# Substitutions in a minibinder against EF_2462

The methionine that begins the UPF0223 protein EF_2462 of Enterococcus faecalis marks one edge of the site examined here. From it, a loop of charged, aromatic and aliphatic residues leads to a helix with a hydrophobic face and an acidic end.

Target sequence: MKDYQYPLDLDWTTEEMVIVTNMWTAVEQANETGLPVDKFLTTYQQFKTVVKSIGEEKRLGREFENASGYSLYRTLQQAKKQGSGKLKLGDD

Starting minibinder, 88 residues: PSKELLEQVEKIKEAVKIIAEVMKKYGFSEKSIQELIRIGEELVNMLLSREDTEKAKQAAEILTYFAGLGTEEAIRTFYRILLFFLKQ

The predicted pose of the binder on its target:
Amino acid sequence: MKDYQYPLDLDWTTEEMVIVTNMWTAVEQANETGLPVDKFLTTYQQFKTVVKSIGEEKRLGREFENASGYSLYRTLQQAKKQGSGKLKLGDD
Amino acid sequence: PSKELLEQVEKIKEAVKIIAEVMKKYGFSEKSIQELIRIGEELVNMLLSREDTEKAKQAAEILTYFAGLGTEEAIRTFYRILLFFLKQ
Repeated sequence: MKDYQYPLDLDWTTEEMVIVTNMWTAVEQANETGLPVDKFLTTYQQFKTVVKSIGEEKRLGREFENASGYSLYRTLQQAKKQGSGKLKLGDD
Repeated sequence: PSKELLEQVEKIKEAVKIIAEVMKKYGFSEKSIQELIRIGEELVNMLLSREDTEKAKQAAEILTYFAGLGTEEAIRTFYRILLFFLKQ
């Protein structure tokens, strides 16, 4: 397992931490094995209930990308462009 | 250490035991399982030494949640959450 932490905030409730954790898990899946587009987009909608501002989303996304190498922004753009099916990013 | 701190630390230990059983189910090596257990013990020791009851409660709740899912995916998630709390 690659050794990095998830970007989380101690000010969040446990439910909010779970919601944000699920976002990071979905980004990992999209960039590794793939997951359904609709599952990714639903997870993103839940994530936005906790991380409401675009600025905070960009900061957390950058922190996660620095740690994991995976971009929330690029993964989200691919999911929106694709609209359905299996979301799996490749840059091979 | 307070009674509540000790109770929360016990929940963390139980969550680690559960995730170790999930790791065995999915064929993880004994080395990988022992490494996760060691990191969980490191978190427990840090929480006890600092008497951080609030962080222990937060960690116990979310680690118990993901351990209880029992999925292979939950193993990686559990590990990354452990690392978050250890670094706070």

All structures and binding outcomes were predicted by computer, and none was measured. The starting binder met the target through helices 3 and 4. Each round made substitutions in the best binder so far, called the template, and was judged against it.

## Round 1

Y79H/I81V was predicted to be tolerated, leaving the template unchanged. In helix 4, histidine still lay against target D3 but lost the tyrosine's hydrogen bond to it and the contact with target M1. The shorter valine only grazed target T21, suggesting that close packing there was dispensable.

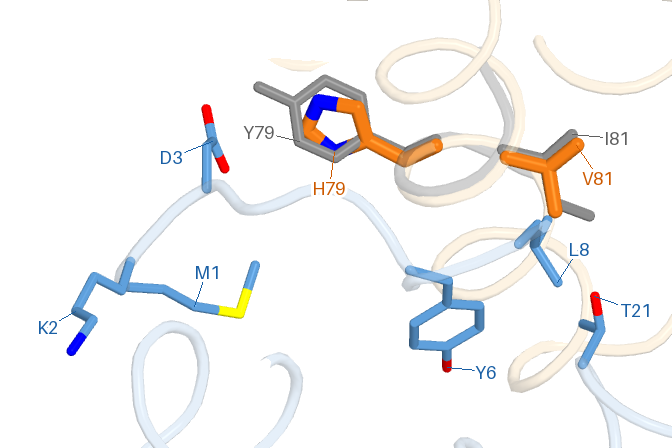
Y79H/I81V near target M1, D3 and T21, with old side chains gray, new ones orange and target residues blue. Each close-up shows one of several predicted models, with close polar atoms joined by dashes; the discussion ignores those that don't recur across predictions.

## Round 2

E61L/E73L/T77Y/Y79K was predicted to be severely damaging. In the template, binder E61, E73 and Y79 hydrogen-bonded to target T14, Q29 and D3, respectively, while binder T77 touched target Y6. Losing polar partners may have mattered, but the variant could not be placed reliably, so the cause remained unclear.

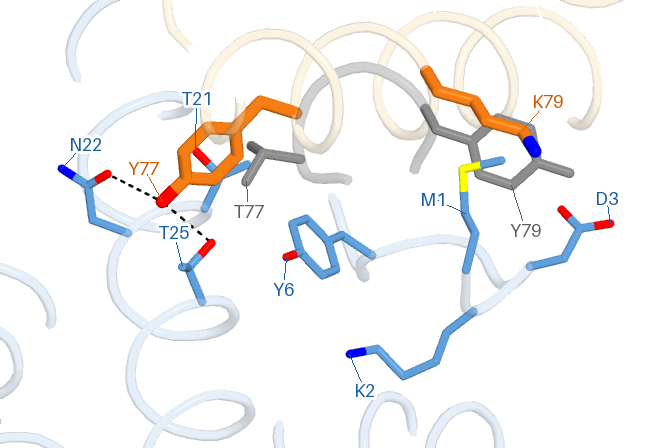
T77Y/Y79K beside target M1, D3 and Y6.

## Round 3

I62L/R76N/T77L/Q88L was also strongly damaging in the prediction. Binder I62 had covered target M17 and V18, and binder R76 had formed salt bridges with target E28 and E32, which neutral asparagine cannot do. No dependable complex emerged, and no single substitution could be blamed.

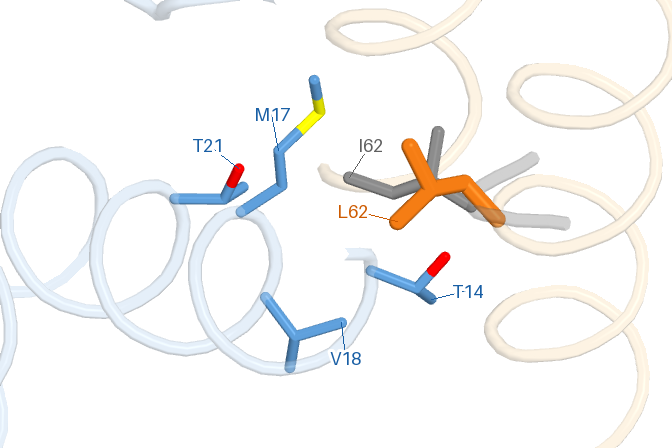
I62L among target T14, M17, V18 and T21.

## Round 4

For Q58F/Y65A/F66M/R76H, the predicted effect was heavily damaging. Phenylalanine cannot reproduce the hydrogen bond from binder Q58 to the target L10 backbone, and both helix 3 rings covering target V18 were removed, as was the salt-bridging arginine. The new binding geometry was too uncertain to interpret.

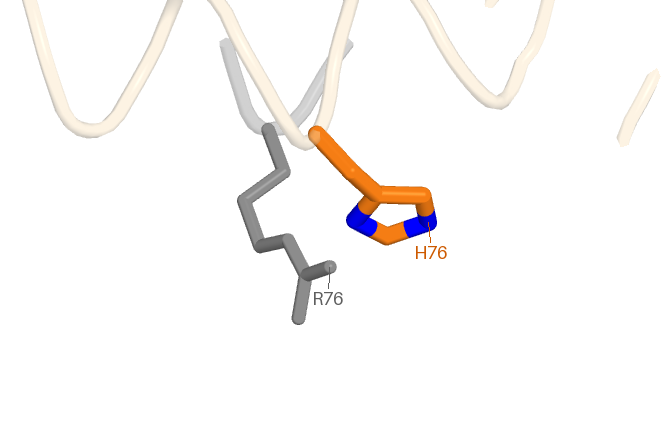
R76H with the old binder laid onto the new pose and no target residue near enough to draw.

## Round 5

S32E/K55L/Y79H/L83I was predicted to be advantageous and became the template. In helix 3, L55 reached target L10, where lysine had made no lasting contact. Binder H79 and I83 kept their predecessors' partners, and binder E32 had no consistent one. The leucine pairing offered a plausible hydrophobic gain, although it was not tested alone.

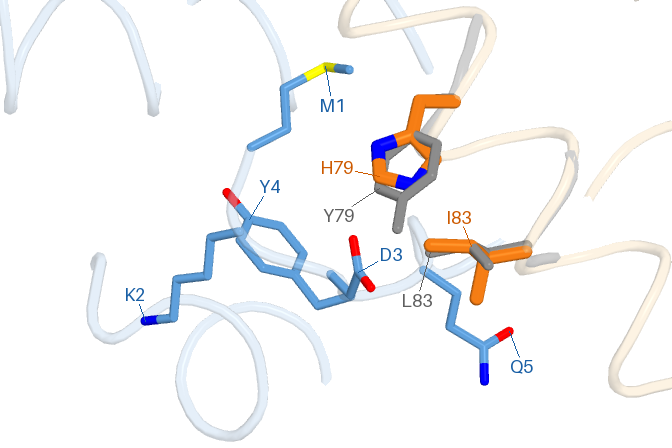
Y79H/L83I along target M1 to Q5.

## Round 6

E35N/K87N gave another advantageous prediction and was carried forward. In helix 4, N87 rested against target Q5 and hydrogen-bonded to it, where lysine had only brushed it. In helix 2, N35 came just within reach of target D3, and removing a negative charge near that aspartate may have eased repulsion.

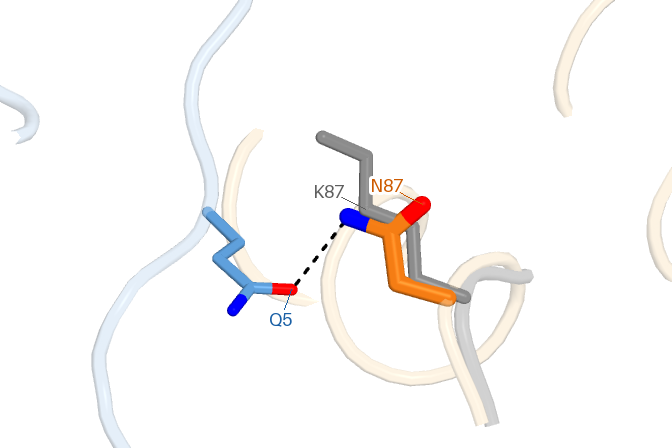
K87N next to target Q5.

## Round 7

Y65F/R76N was computed to be neutral and was not retained. Phenylalanine preserved the packing against target V18, suggesting no need for the tyrosine hydroxyl. Binder N76 touched target M1 instead of pairing with target E28 and E32, so those salt bridges appeared dispensable here.

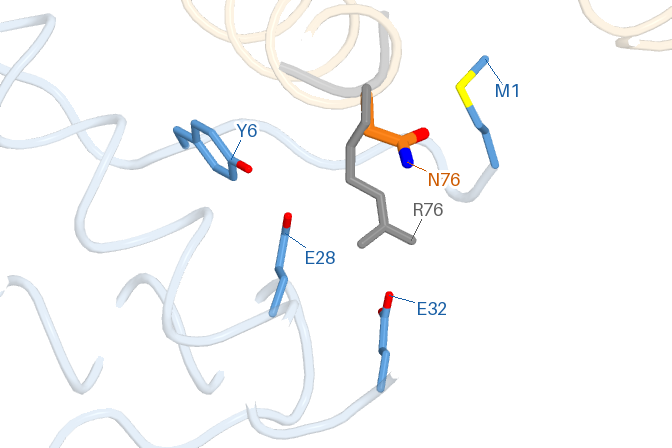
R76N with target M1, Y6, E28 and E32.

## Round 8

H79N/F85I was predicted to be tolerated, and the template stood. Asparagine maintained the hydrogen bond to target D3, but isoleucine lost the ring's contact with target L10. Binder I62 also left target M17 and V18. New contacts, including a backbone hydrogen bond between binder R80 and target Y6, may have compensated.

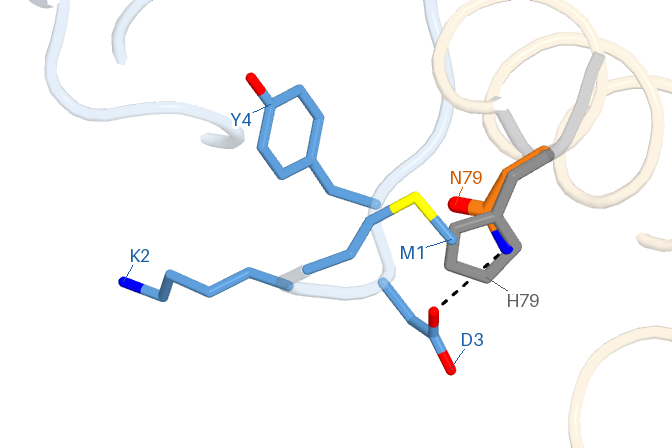
H79N beside target M1 to Y4.

## Round 9

The prediction for I81Q/N87Y was severely damaging. Glutamine gained a hydrogen bond to target T21, while tyrosine touched target Q5 without the asparagine's hydrogen bond. Binder E73 also lost its bond to target Q29. Burying a polar amide near target Y6 and L8 may have been costly, but the substitutions were not separated.

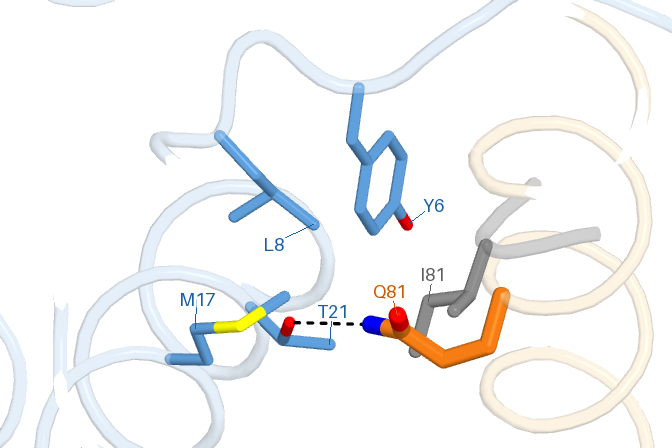
I81Q among target Y6, L8, M17 and T21.

## Round 10

R80W/F85W was predicted to be highly damaging. Binder R80 had hydrogen-bonded to the target's K2 backbone and Y4 and paired with its E28. Tryptophan kept the aromatic packing but none of these polar links. Binder W85 added contact with target M17, so lost polarity or excess bulk could have outweighed the extra packing.

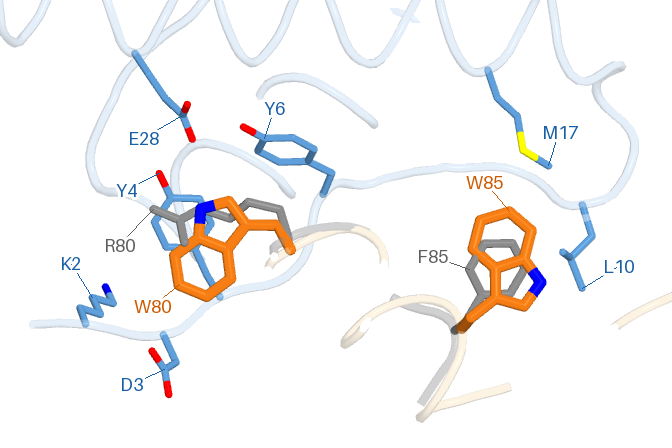
R80W/F85W with target K2, Y4, Y6, L10, M17 and E28.

## Round 11

I39N/F84L came out as damaging in the prediction. Binder L84 still met target Q5 and L8 but no longer reached target L10, which also lost binder L55. In helix 2, I39N removed only a glancing contact with target D3. Poorer coverage of target L10 was a likely contributor.

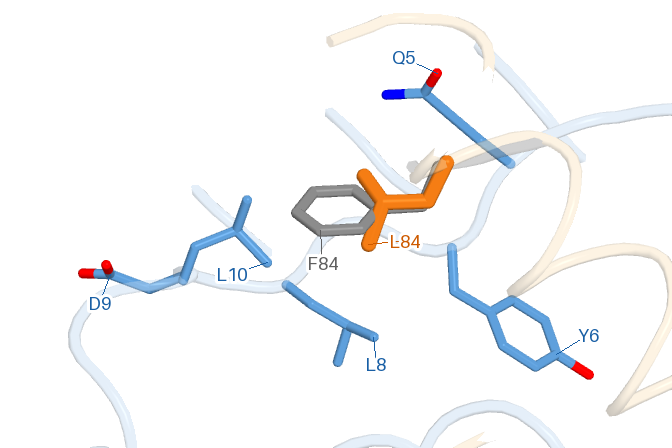
F84L facing target Q5, L8 and L10.

## Round 12

I62V/H79F was predicted to be tolerated but was not adopted. Valine kept target M17 and exchanged target V18 for T14. Phenylalanine stayed against target M1 but could not hydrogen-bond to target D3, again suggesting that this bond was optional.

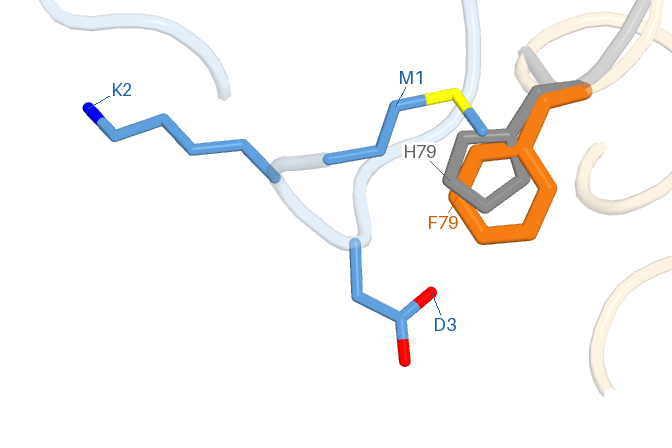
H79F near target M1, K2 and D3.

## Round 13

F28I/I62Q/F66M/R80L was modelled as severely damaging. It put a polar residue where binder I62 had met target M17 and V18, removed rings that had touched target M1, V18 and T21, and eliminated the charge of binder R80. Without a trustworthy structure, these effects could not be disentangled.

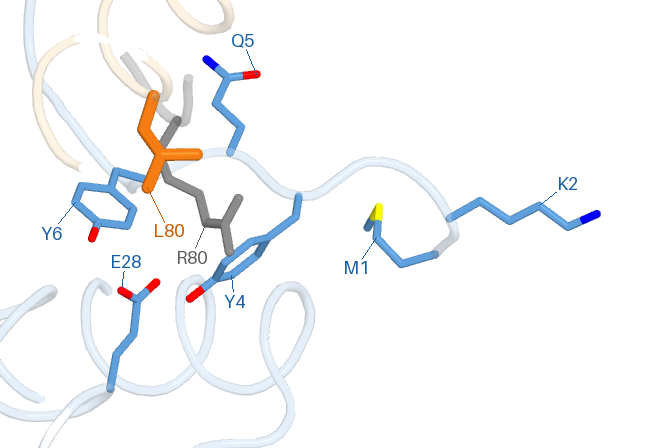
R80L with target K2, Y4, Y6 and E28.

## Round 14

H79Y/I83L was predicted to be slightly advantageous and supplied the next template. Both positions kept the same partners on the target's N-terminal loop, so their contacts did not explain the gain. Nearby, binder R80 acquired a backbone hydrogen bond with target Y6, while binder N87 lost its bond to target Q5.

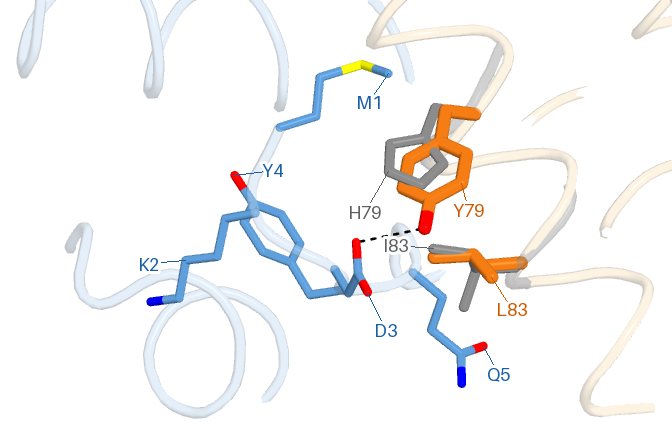
H79Y/I83L along target M1 to Q5.

## Round 15

F28Y/E54A/T77P/Y79H was advantageous by prediction and replaced the template. Binder Y28 skimmed target M1, binder A54 had no stable contact, and histidine kept the tyrosine's partners. Proline loosened the contact with target Y6. Elsewhere, binder E32 and N35 gained hydrogen bonds to the target's M1 backbone and D3, respectively. The benefit may therefore have been indirect, and no single substitution could be credited.

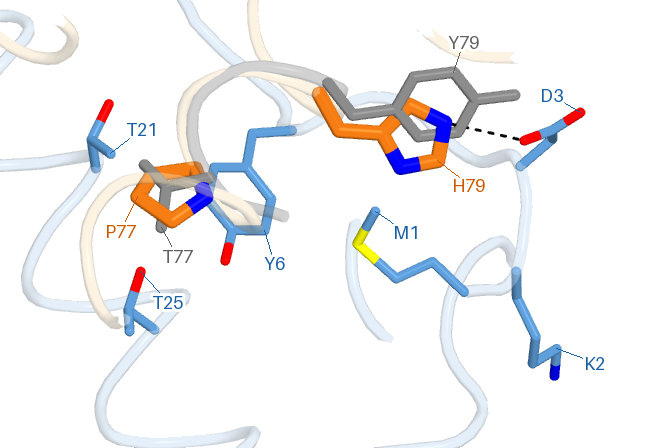
T77P/Y79H near target M1, D3, Y6, T21 and T25.

## Round 16

Q34E/N35H/I81V/L83I made no appreciable predicted difference and was not kept. Binder H35 preserved the hydrogen bond to target D3 and added packing, while valine again loosened the contact with target T21. Binder I83 matched the leucine's contacts, and binder E34 had no regular partner.

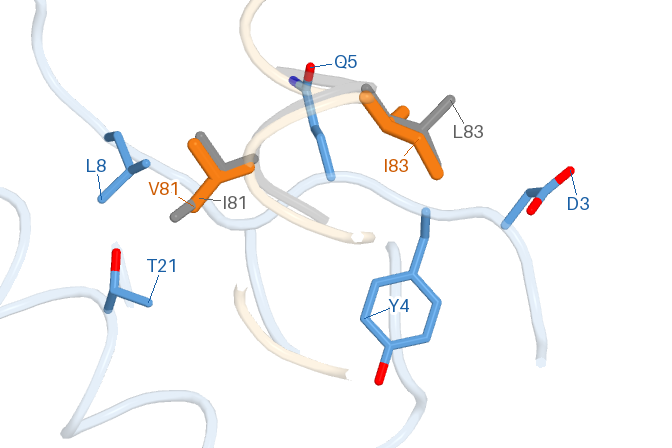
I81V/L83I beside target D3, Y4, Q5, L8 and T21.

## Round 17

R80M/F84Y was predicted to be tolerated, without displacing the template. Methionine lay against target Y4 and Y6 but lacked the arginine's polar links. Binder Y84 still covered target L8 and L10 and added a hydrogen bond to the target L8 backbone. That bond, with a new one from binder R76 to the target K2 backbone, may have offset the loss.

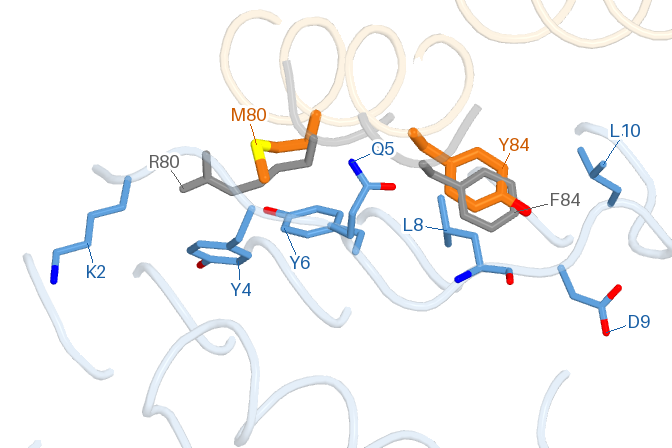
R80M/F84Y with target K2, Y4, Y6, L8 and L10.

## The resulting design and the target's preferences

The round 15 design ranked highest, with predicted binding far better than that of the start. It carried F28Y/S32E/E35N/E54A/K55L/T77P/Y79H/K87N, and its interface was modelled with confidence.

Final sequence: PSKELLEQVEKIKEAVKIIAEVMKKYGYSEKEIQNLIRIGEELVNMLLSREDTALAKQAAEILTYFAGLGTEEAIRPFHRILLFFLNQ

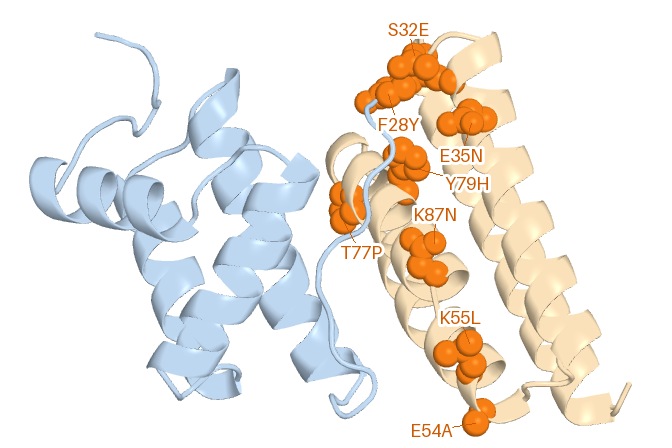
The final complex, with the target pale blue, the binder pale orange and side chains differing from the start as orange spheres.

The predictions favored hydrophobic cover for target L8, L10 and M17, supplied by binder L55, an aromatic ring at 84 and a nonpolar residue at 85. Along the target helix, the best designs used a branched aliphatic residue at binder position 62 and rings at 65 and 66 against target M17, V18 and T21, flanked by hydrogen bonds from binder Q58 and E61.

At the target's N-terminal loop, the favored binder combined polar residues at 32, 35 and 87 with leucine or isoleucine at 83. Position 80 suited a long, flexible side chain against target Y4 and Y6: arginine, or methionine when accompanied by F84Y. Position 79 accepted histidine, tyrosine, phenylalanine or asparagine.

The predictions argued against glutamine at binder positions 62 or 81, paired tryptophans at 80 and 85, leucine at 84, and removal of both rings at 65 and 66. Each caution came from combined substitutions and is less certain for any one position.